Designing a minibinder for a DUF3168 domain-containing protein

The target is a DUF3168 domain-containing protein from Eubacteriales.

Target sequence: MQAIIDAVSSLVQTAYPDYDIYLEEIQEGFSRPSFSVVFIQETQTDKNQRFYARNIILYVIFNAALNANNNPDKAMQYTVYENIRELFSSGFFSVGDRKIKIRQITGGPKGKEIYLGFNLDTTESRPEPSGQAELAGSMQIQFDM

Starting minibinder: DDLDFENAVVEVEVEGKPTIVFDLKDTDISEKSFKNPQKLARQFIKEMKKNGYDPKKGDEIDIYVTAPTKSGKLLMYHFIIDIIN

The predicted pose of the binder on its target:
């Protein structure tokens, strides 16, 4: 979990190196402009003796600067939203030697902030698989793309 | 002893690149696909592209399909796809 949060935060920080990134949704006493990266939930499903699937929901929240009327800069919100969405537009990102699939990106303004919600999928090998898989067959295919 | 395709997992390996891992049930690959090597290769390449890999001429792709049987055995099938054009 922490590795996934760190990877997302690092990508955001590459685009916005001068903005603070908070690892929780902050209600008061935070700097602006800034980001929050928030873990929402995880579901794990067994596949077989060696593998399990993980589904993870994360939010990236942009806390835009507020004007004199205590309202967010909407132009900045939409610009940052679009830029962050583009960072993940390939549909995946890397964590170490794994690719994390992005099933869906949702988002929009909420209150004084703007949110991106990430629905992430990864299938992982168990650290101690019970039993060893038996090689049942092998095939070589020459393929003309 | 029938294979449990619902719980089959695919690993795709290309030298120098991270391993792609996906569930067979989330694809259009079926038991029939395994009887047609060219169709199977096309389907695997489609999944690779969904994961940001763009195979090109000269690539050798190693694919491992790990599936339990109905009796509880764990089997693995190894496919080697050589991209020739």
């Amino acid at each position: 979990m922490q590795a996934i949060i760190d990877a997302v935060s690092s990508l955001v920080q590459t685009a916005y190196p001068d903005y603070d990134i908070y690892l929780e949704e902050i209600q008061e006493g935070f700097s602006r402009p800034s980001f929050s990266v928030v873990f929402i939930q995880e579901t794990q499903t067994d596949k077989n003796q060696r593998f399990y699937a993980r589904n993870i929901i994360l939010y990236v929240i942009f806390n835009a600067a507020l004007n004199a009327n205590n309202n967010p800069d909407k132009a900045m919100q939409y610009t940052v939203y679009e830029n962050i969405r583009e960072l993940f537009s390939s549909g995946f990102f890397s964590v170490g030697d794994r690719k994390i699939k992005i099933r869906q990106i949702t988002g929009g303004p909420k209150g004084k902030e703007i949110y991106l919600g990430f629905n992430l999928d990864t299938t992982e090998s168990r650290p101690e698989p019970s039993g060893q898989a038996e090689l049942a067959g092998s095939m070589q295919i020459q393929f003309d793309m | 002893d029938d294979l449990d395709f619902e719980n089959a997992v695919v690993e795709v390996e290309v030298e120098g690149k991270p391993t792609i891992v996906f569930d067979l049930k989330d694809t259009d690959i079926s038991e029939k696909s395994f009887k047609n090597p060219q169709k199977l290769a096309r389907q695997f390449i489609k999944e690779m592209k969904k994961n940001g890999y763009d195979p090109k001429k000269g690539d050798e792709i190693d694919i491992y399909v790990t599936a339990p049987t109905k009796s509880g055995k764990l089997l693995m099938y190894h496919f080697i796809i050589d991209i020739i054009n």

All structures and outcomes here come from computer prediction rather than measurement, and real binding may differ.

The first candidate carries P37G/N51Q/L74I, and its complex is likely far looser than that of the starting design, our reference. In the reference, binder Pro37 rests against target Met139 and Ile141, and binder Asn51 grazes target Phe92 and Lys99. Binder Leu74 lies against target Asn48, Gln49 and Ala133 while its backbone pairs with Glu134. The mutant cannot be placed on the target with confidence, so there are no new contacts to compare and no single mutation to blame.

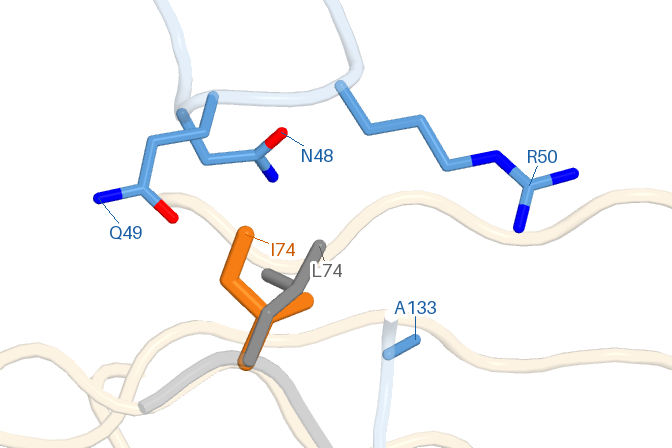
L74I near target Asn48, Gln49, Arg50 and Ala133, with the old side chain in gray, the new one in orange and target residues in blue. These views use one predicted model apiece and draw its polar contacts as dashes; the text follows the consensus of the predictions, so the two can differ.

The R42K/Y53F/H78L variant is predicted to bind about as tightly as the reference. Binder Lys42 meets target Phe143 as the arginine did, while binder Phe53 gives up the tyrosine's contact with target Lys99. Binder Leu78 loses a hydrogen bond to target Ser138 but still touches it and keeps the backbone pairing with Gly137 and Met139. Such pairing between strands uses main-chain atoms, so it can survive a change of side chain.

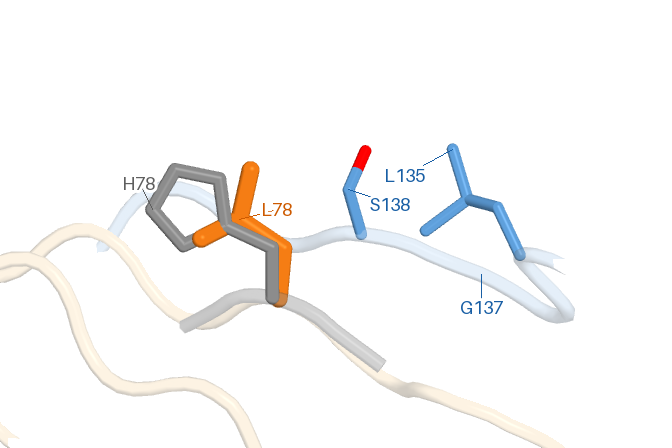
H78L with target Leu135, Gly137 and Ser138.

G72A/K73I/I84L is expected to weaken binding greatly. In the reference, the backbone of binder Gly72 hydrogen-bonds to target Gln49, and binder Lys73 only brushes target Glu134. Binder Ile84 sits against target Gln142, Phe143 and Asp144. Again no reliable placement emerges, which leaves the cause open.

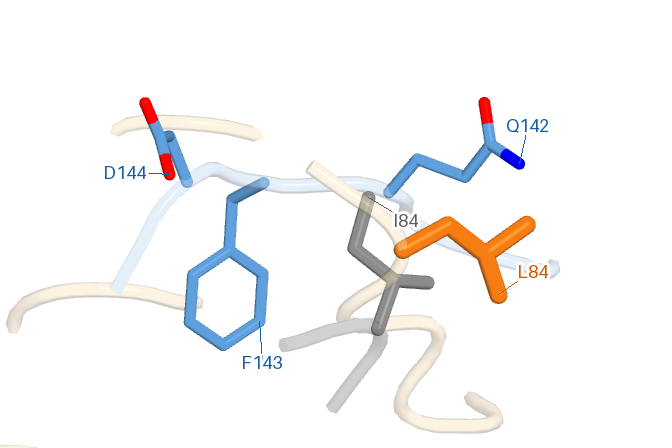
I84L with target Gln142, Phe143 and Asp144.

Here's the takeaway for V9H/L75Y/F79L: predicted binding deteriorates. Binder Val9 nestles among target Lys47, Phe51 and Thr123, whereas the larger, more polar histidine finds no stable partner. Binder Glu6 and Asn7 also lose contacts with target Lys47. Binder Tyr75 keeps the leucine's contacts with target Glu134 and Ala136, but Leu79 only skims target Met139, which the phenylalanine reached well. Lost packing at either 9 or 79 could account for the result.

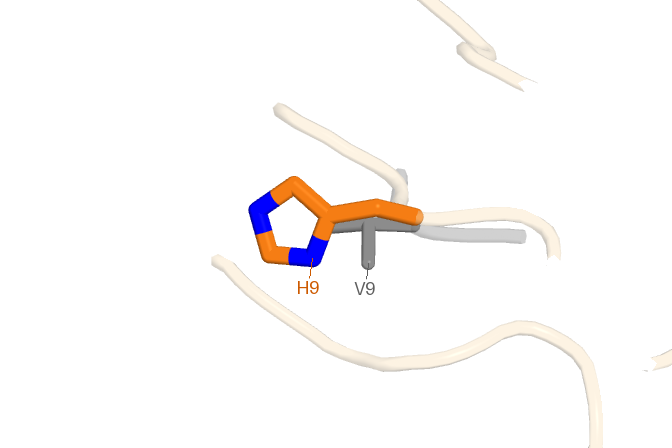
V9H, with the old binder laid onto the new pose and no target residue close enough to draw.

With V9L alone, the complex is likely looser than with the reference. Binder Leu9 still reaches target Phe51 and Thr123 but loses Lys47, and binder Glu6 and Asp23 each lose a contact with that lysine. Leucine is hydrophobic like valine, so size and shape seem to matter here. Both larger replacements disturb the contacts around target Lys47.

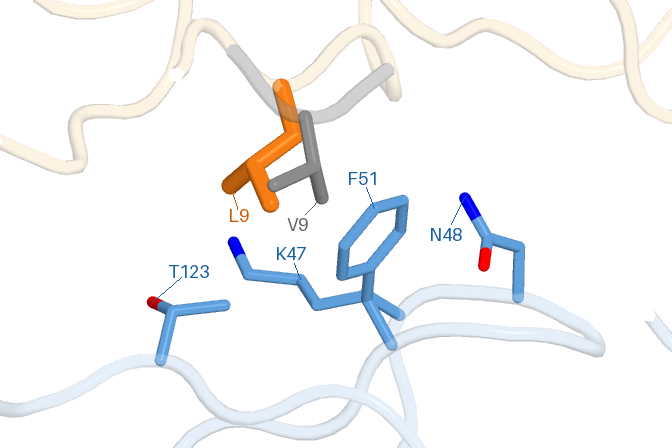
V9L with target Lys47, Asn48, Phe51 and Thr123.

The K25L variant is predicted to bind more tightly than the reference. Binder Lys25 holds a positive charge close to target Lys47, and the neutral leucine makes only glancing contact there. Relief of repulsion is the likely benefit. It comes even though binder Asp23 loses a hydrogen bond to target Thr123 and binder Asp26 now sits near the like-charged target Asp121. This candidate becomes the reference.

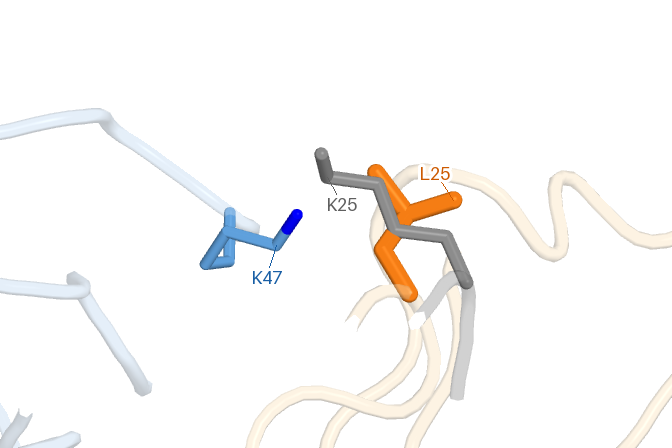
K25L with target Lys47.

K39I has essentially no effect on predicted binding. Neither lysine nor isoleucine at this binder helix position keeps any lasting contact with the target, so the added hydrophobic surface has nothing there to cover. The reference stays.

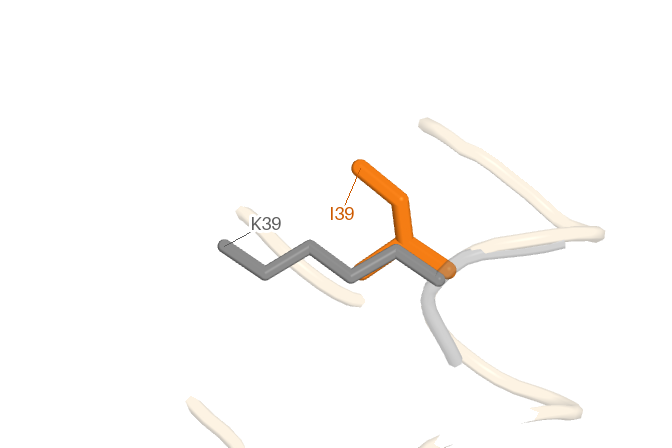
K39I, with no target residue near enough to be drawn.

For E11K/A41V/G72F, the takeaway is that modelled binding deteriorates. Binder Glu11 forms a salt bridge with target Arg50 and leans on target Phe51, and the lysine does neither. Binder Val41 keeps the alanine's contacts with target Ile141 and Phe143, although binder Ile81 loses touch with Ile141. Binder Phe72 retains the backbone bond to target Gln49. Charge reversal beside an arginine is the most obvious suspect, but it is not tested alone.

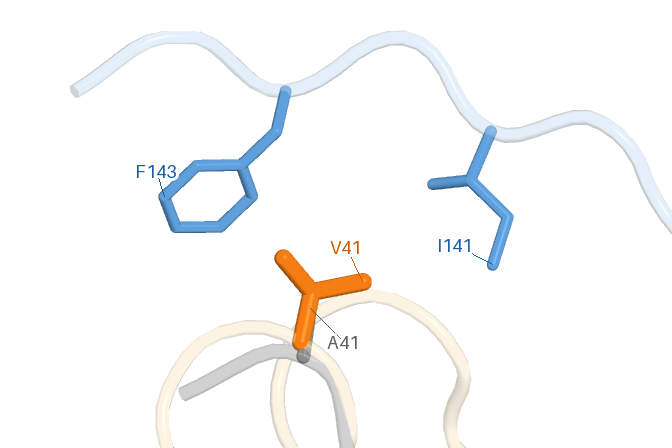
A41V with target Ile141 and Phe143.

The complex formed with F22Y/P68L/D82E is likely looser than with the reference. Binder position 22 remains at the fringe of target Thr123, and Leu68 meets target Asn48 as the proline did. Binder Glu82 keeps its backbone pairing with target Ile141 and Phe143 but loses the aspartate's hydrogen bond to Gln140. Binder Gly72 also loses its bond to target Gln49. Any of the three mutations may contribute.

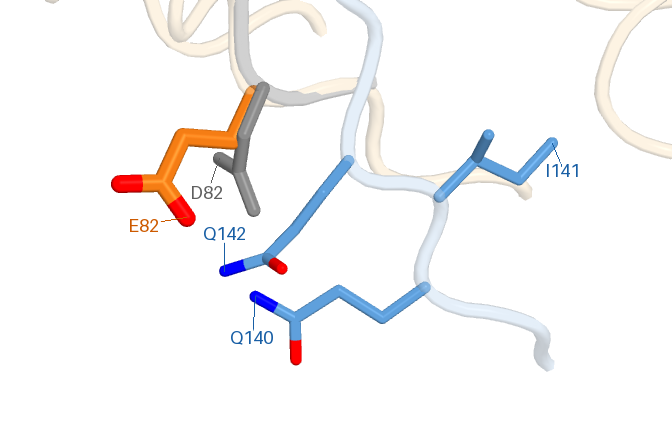
D82E with target Gln140, Ile141 and Gln142.

The K17S/H78I/D82Y variant is expected to bind about as tightly as the reference. Binder position 17 has no regular target partner before or after. Binder Ile78 keeps its backbone pairing and trades a hydrogen bond to target Ser138 for contact with Leu135. Binder Tyr82 loses the hydrogen bond to target Gln140 but lays its ring against Gln140 and Gln142. That bond therefore seems dispensable, at least when new packing takes its place.

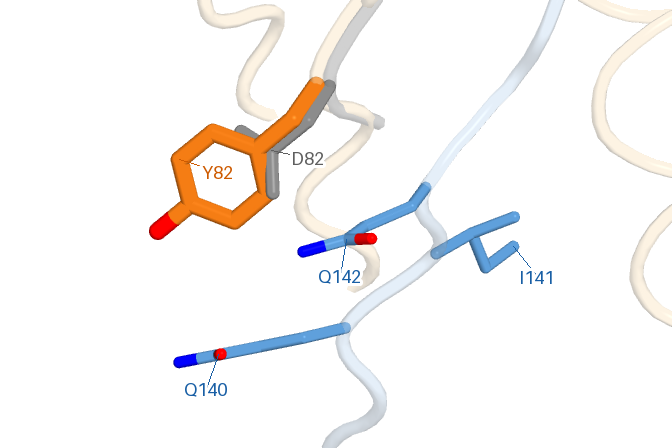
D82Y with target Gln140, Ile141 and Gln142.

P37L/P68E/I80H leaves predicted binding about the same. Binder Leu37 covers target Met139 and Ile141 as the proline did. Binder His80 preserves the isoleucine's backbone pairing with those residues and its contact with target Gln140. Binder Glu68 adds hydrogen bonds to target Gln49, yet the set gains nothing overall. Exposed polar groups already bond with water, so new hydrogen bonds need not pay off.

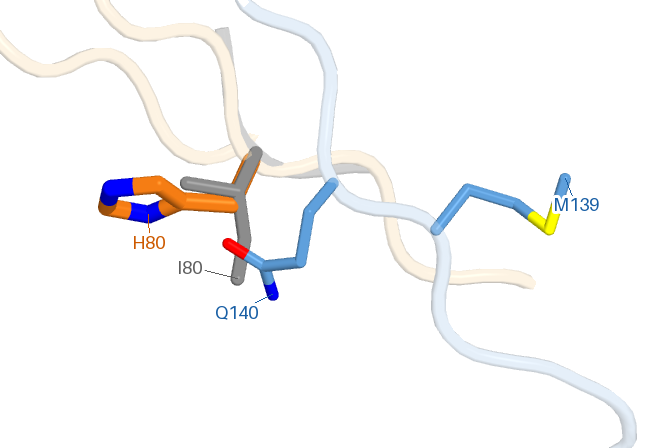
I80H with target Met139 and Gln140.

The takeaway for V21I/N51F/I80L is that predicted binding improves. Binder Ile21 keeps the valine's contacts with target Phe51 and Thr123, and binder Leu80 has the same partners as the isoleucine. The clearest change is at binder position 51, where asparagine hardly reached the target and phenylalanine now settles against target Lys99. An aromatic ring can cover the hydrocarbon stem of a lysine, which may explain the gain, though the credit belongs to the set. All three mutations enter the reference.

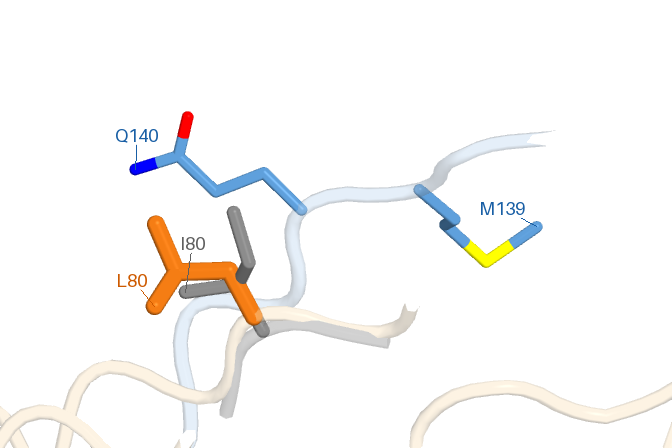
I80L with target Met139 and Gln140.

With L25K/R42K/F51N, the complex is likely looser than with the reference. Binder Lys25 again faces the positive charge of target Lys47, and binder Asn51 gives up the ring's close contact with target Lys99. Binder Lys42 still meets target Phe143. Since R42K appeared earlier in a neutral set, the two reversions are the likelier cause.

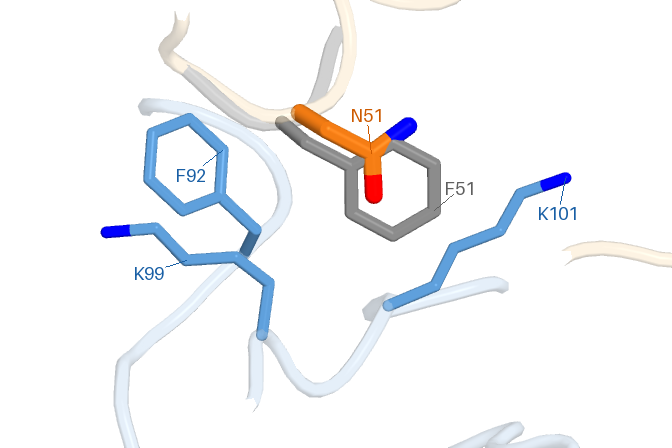
F51N with target Phe92, Lys99 and Lys101.

The K73R/L75Q/I83V variant is predicted to bind about as tightly as the reference. Binder Lys73 has a salt bridge with target Glu134 in the reference, and the arginine does not maintain it. Binder Gln75 keeps target Ala136 but loses Glu134, while the shorter binder Val83 keeps target Met145 but loses Phe143. These side-chain contacts appear to matter little, and the reference stays.

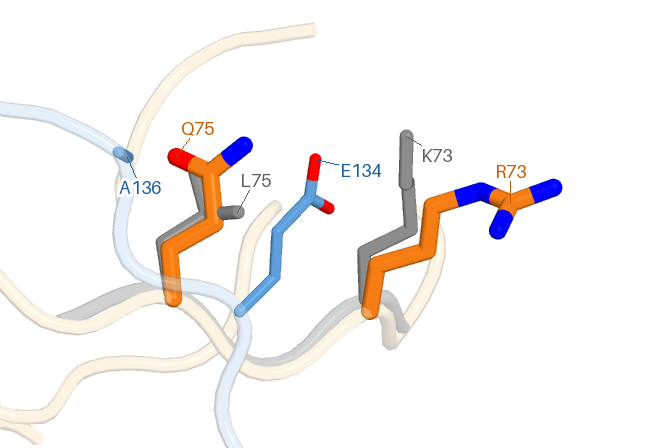
L75Q and K73R with target Glu134 and Ala136.

D26L/K50E/I84V is predicted to improve binding. Binder Leu26 replaces a negative charge near target Asp121 with a neutral side chain that rests against it. Binder Lys50 sat at the edge of target Phe92 and Lys101, and the glutamate now forms a salt bridge with Lys101. Binder Val84 loses side-chain contact with target Phe143 but keeps the backbone pairing and its contacts with Gln142 and Asp144. Better matching of charges plausibly explains the gain, although no mutation is isolated. All three are carried forward.

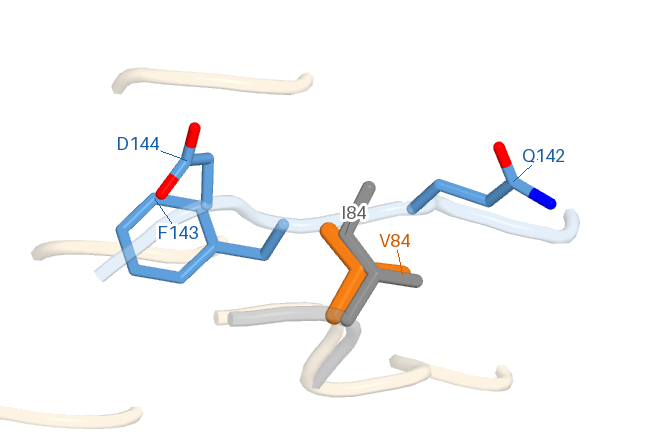
I84V with target Gln142, Phe143 and Asp144.

Here's the takeaway for T66V/L74Y/L80H: expected binding deteriorates sharply. Binder Val66 still touches target Phe51 but lacks the hydroxyl with which threonine bonds to target Arg50. Binder Tyr74 also loses the leucine's contact with Arg50, and the salt bridge from binder Lys73 to target Glu134 disappears. Binder His80 keeps the leucine's contacts, though nearby Asp82 loses its bond to target Gln140. Because His80 was tolerated in an earlier set, suspicion falls on the two changes beside target Arg50.

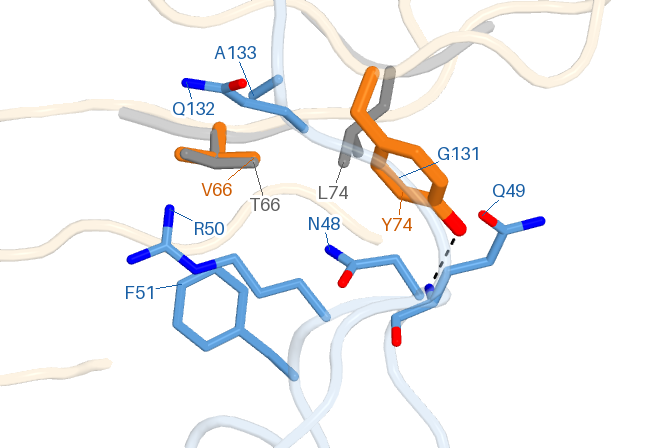
L74Y and T66V with target Asn48, Gln49, Arg50, Phe51 and Ala133.

The complex bearing L74M is likely looser than with the reference. Binder Met74 touches the same target residues as leucine, namely Asn48, Gln49, Arg50 and Ala133, and still pairs with Glu134, so the contacts do not explain the loss. Leucine's branched shape may simply fit better. That would agree with the poor predictions for the sets containing Ile74 and Tyr74.

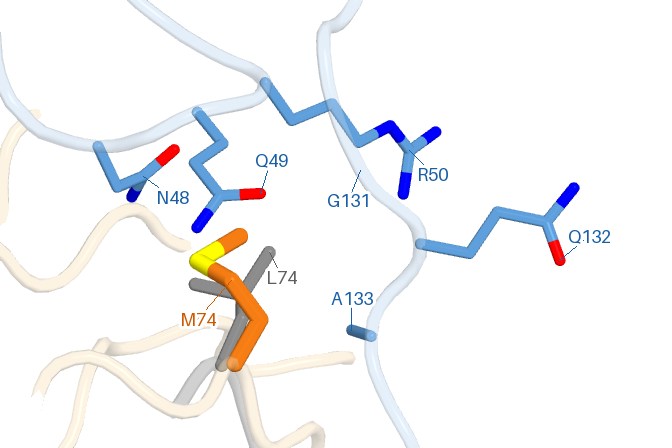
L74M with target Asn48, Gln49, Arg50, Gly131, Gln132 and Ala133.

The E6I/M76P/D82N variant is predicted to bind far less tightly than the reference. Binder Ile6 keeps the backbone bond to target Lys47, while binder Asn82 keeps its backbone pairing but loses the bond to target Gln140. Binder Met76 pairs with the backbones of target Glu134 and Ala136. Pro76 touches target Leu135 but pairs only with Ala136, and binder Lys73 and Leu74 lose contacts too. Proline has no backbone NH to donate, so disrupted strand pairing is the likeliest cause.

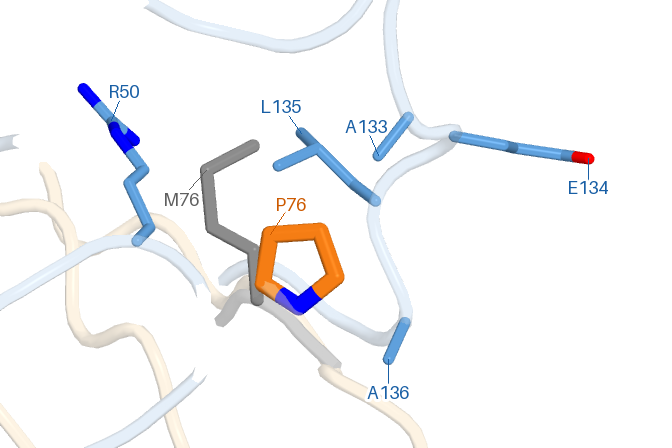
M76P with target Arg50, Ala133, Glu134, Leu135 and Ala136.

Y53K weakens predicted binding. Binder Tyr53 only grazes target Lys99 in the reference, and the lysine makes no lasting target contact. Binder Pro18 also loses target Asp97, and binder Leu26 loses target Asp121. Phe53 lacked the Lys99 contact too, yet belonged to a neutral set, so that contact is probably not the issue. The ring may support neighboring binder residues, or a positive charge may be unwelcome near target Lys99.

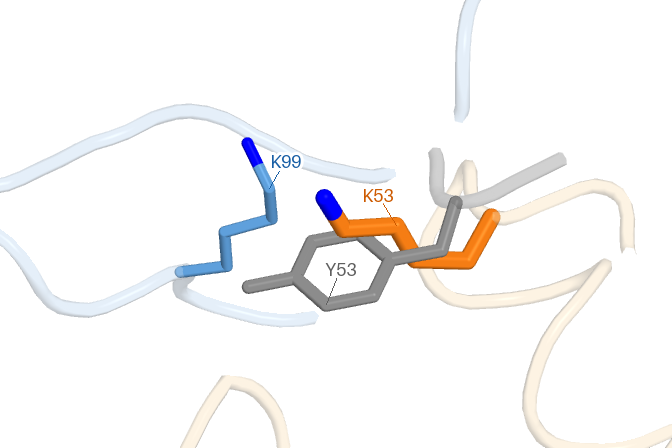
Y53K with target Lys99.

The best design overall is the reference reached with D26L/K50E/I84V. It carries V21I/K25L/D26L/K50E/N51F/I80L/I84V, has a confidently modelled interface, and is predicted to bind far better than the starting design.

Final sequence: DDLDFENAVVEVEVEGKPTIIFDLLLTDISEKSFKNPQKLARQFIKEMKEFGYDPKKGDEIDIYVTAPTKSGKLLMYHFLIDIVN

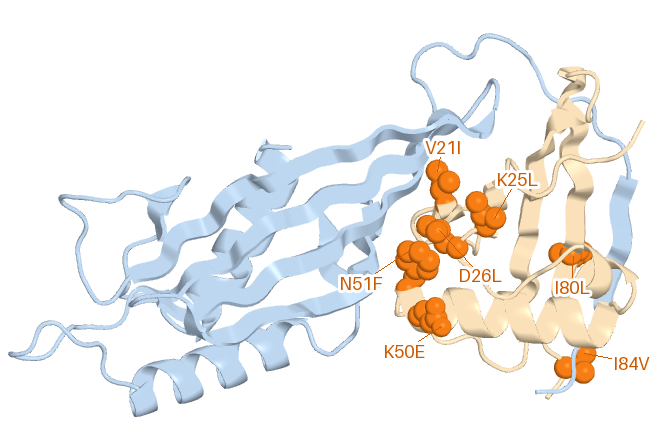
The final complex, with the target in pale blue, the binder in pale orange and the side chains that differ from the start as orange spheres.

The predictions favor a binder whose residues 74 to 85 pair, backbone to backbone, with the target's stretch from Glu134 to Met145. Side chains at binder positions 78, 80 and 82 can vary, but proline is best kept out of the pairing positions. Binder residues 37, 41, 42 and 45 add nonpolar contact with target Met139, Ile141 and Phe143.

The region from target Lys47 to Phe51 appears more demanding. Here the single mutations favor compact valine at binder position 9 and leucine at 74, and even similar hydrophobic replacements lower predicted binding. The combined mutations suggest keeping binder Glu11 and Thr66 as acidic and hydroxyl partners for target Arg50.

Around the target's other charges, the predictions favor a neutral side chain at binder position 25, beside target Lys47. With less certainty, they also favor leucine at 26 beside target Asp121, glutamate at 50 opposite target Lys101, and aromatic rings at 51 and 53 near target Lys99. The things to avoid are like charges facing each other, extra bulk at binder position 9, changes of shape at 74, and breaks in the strand pairing.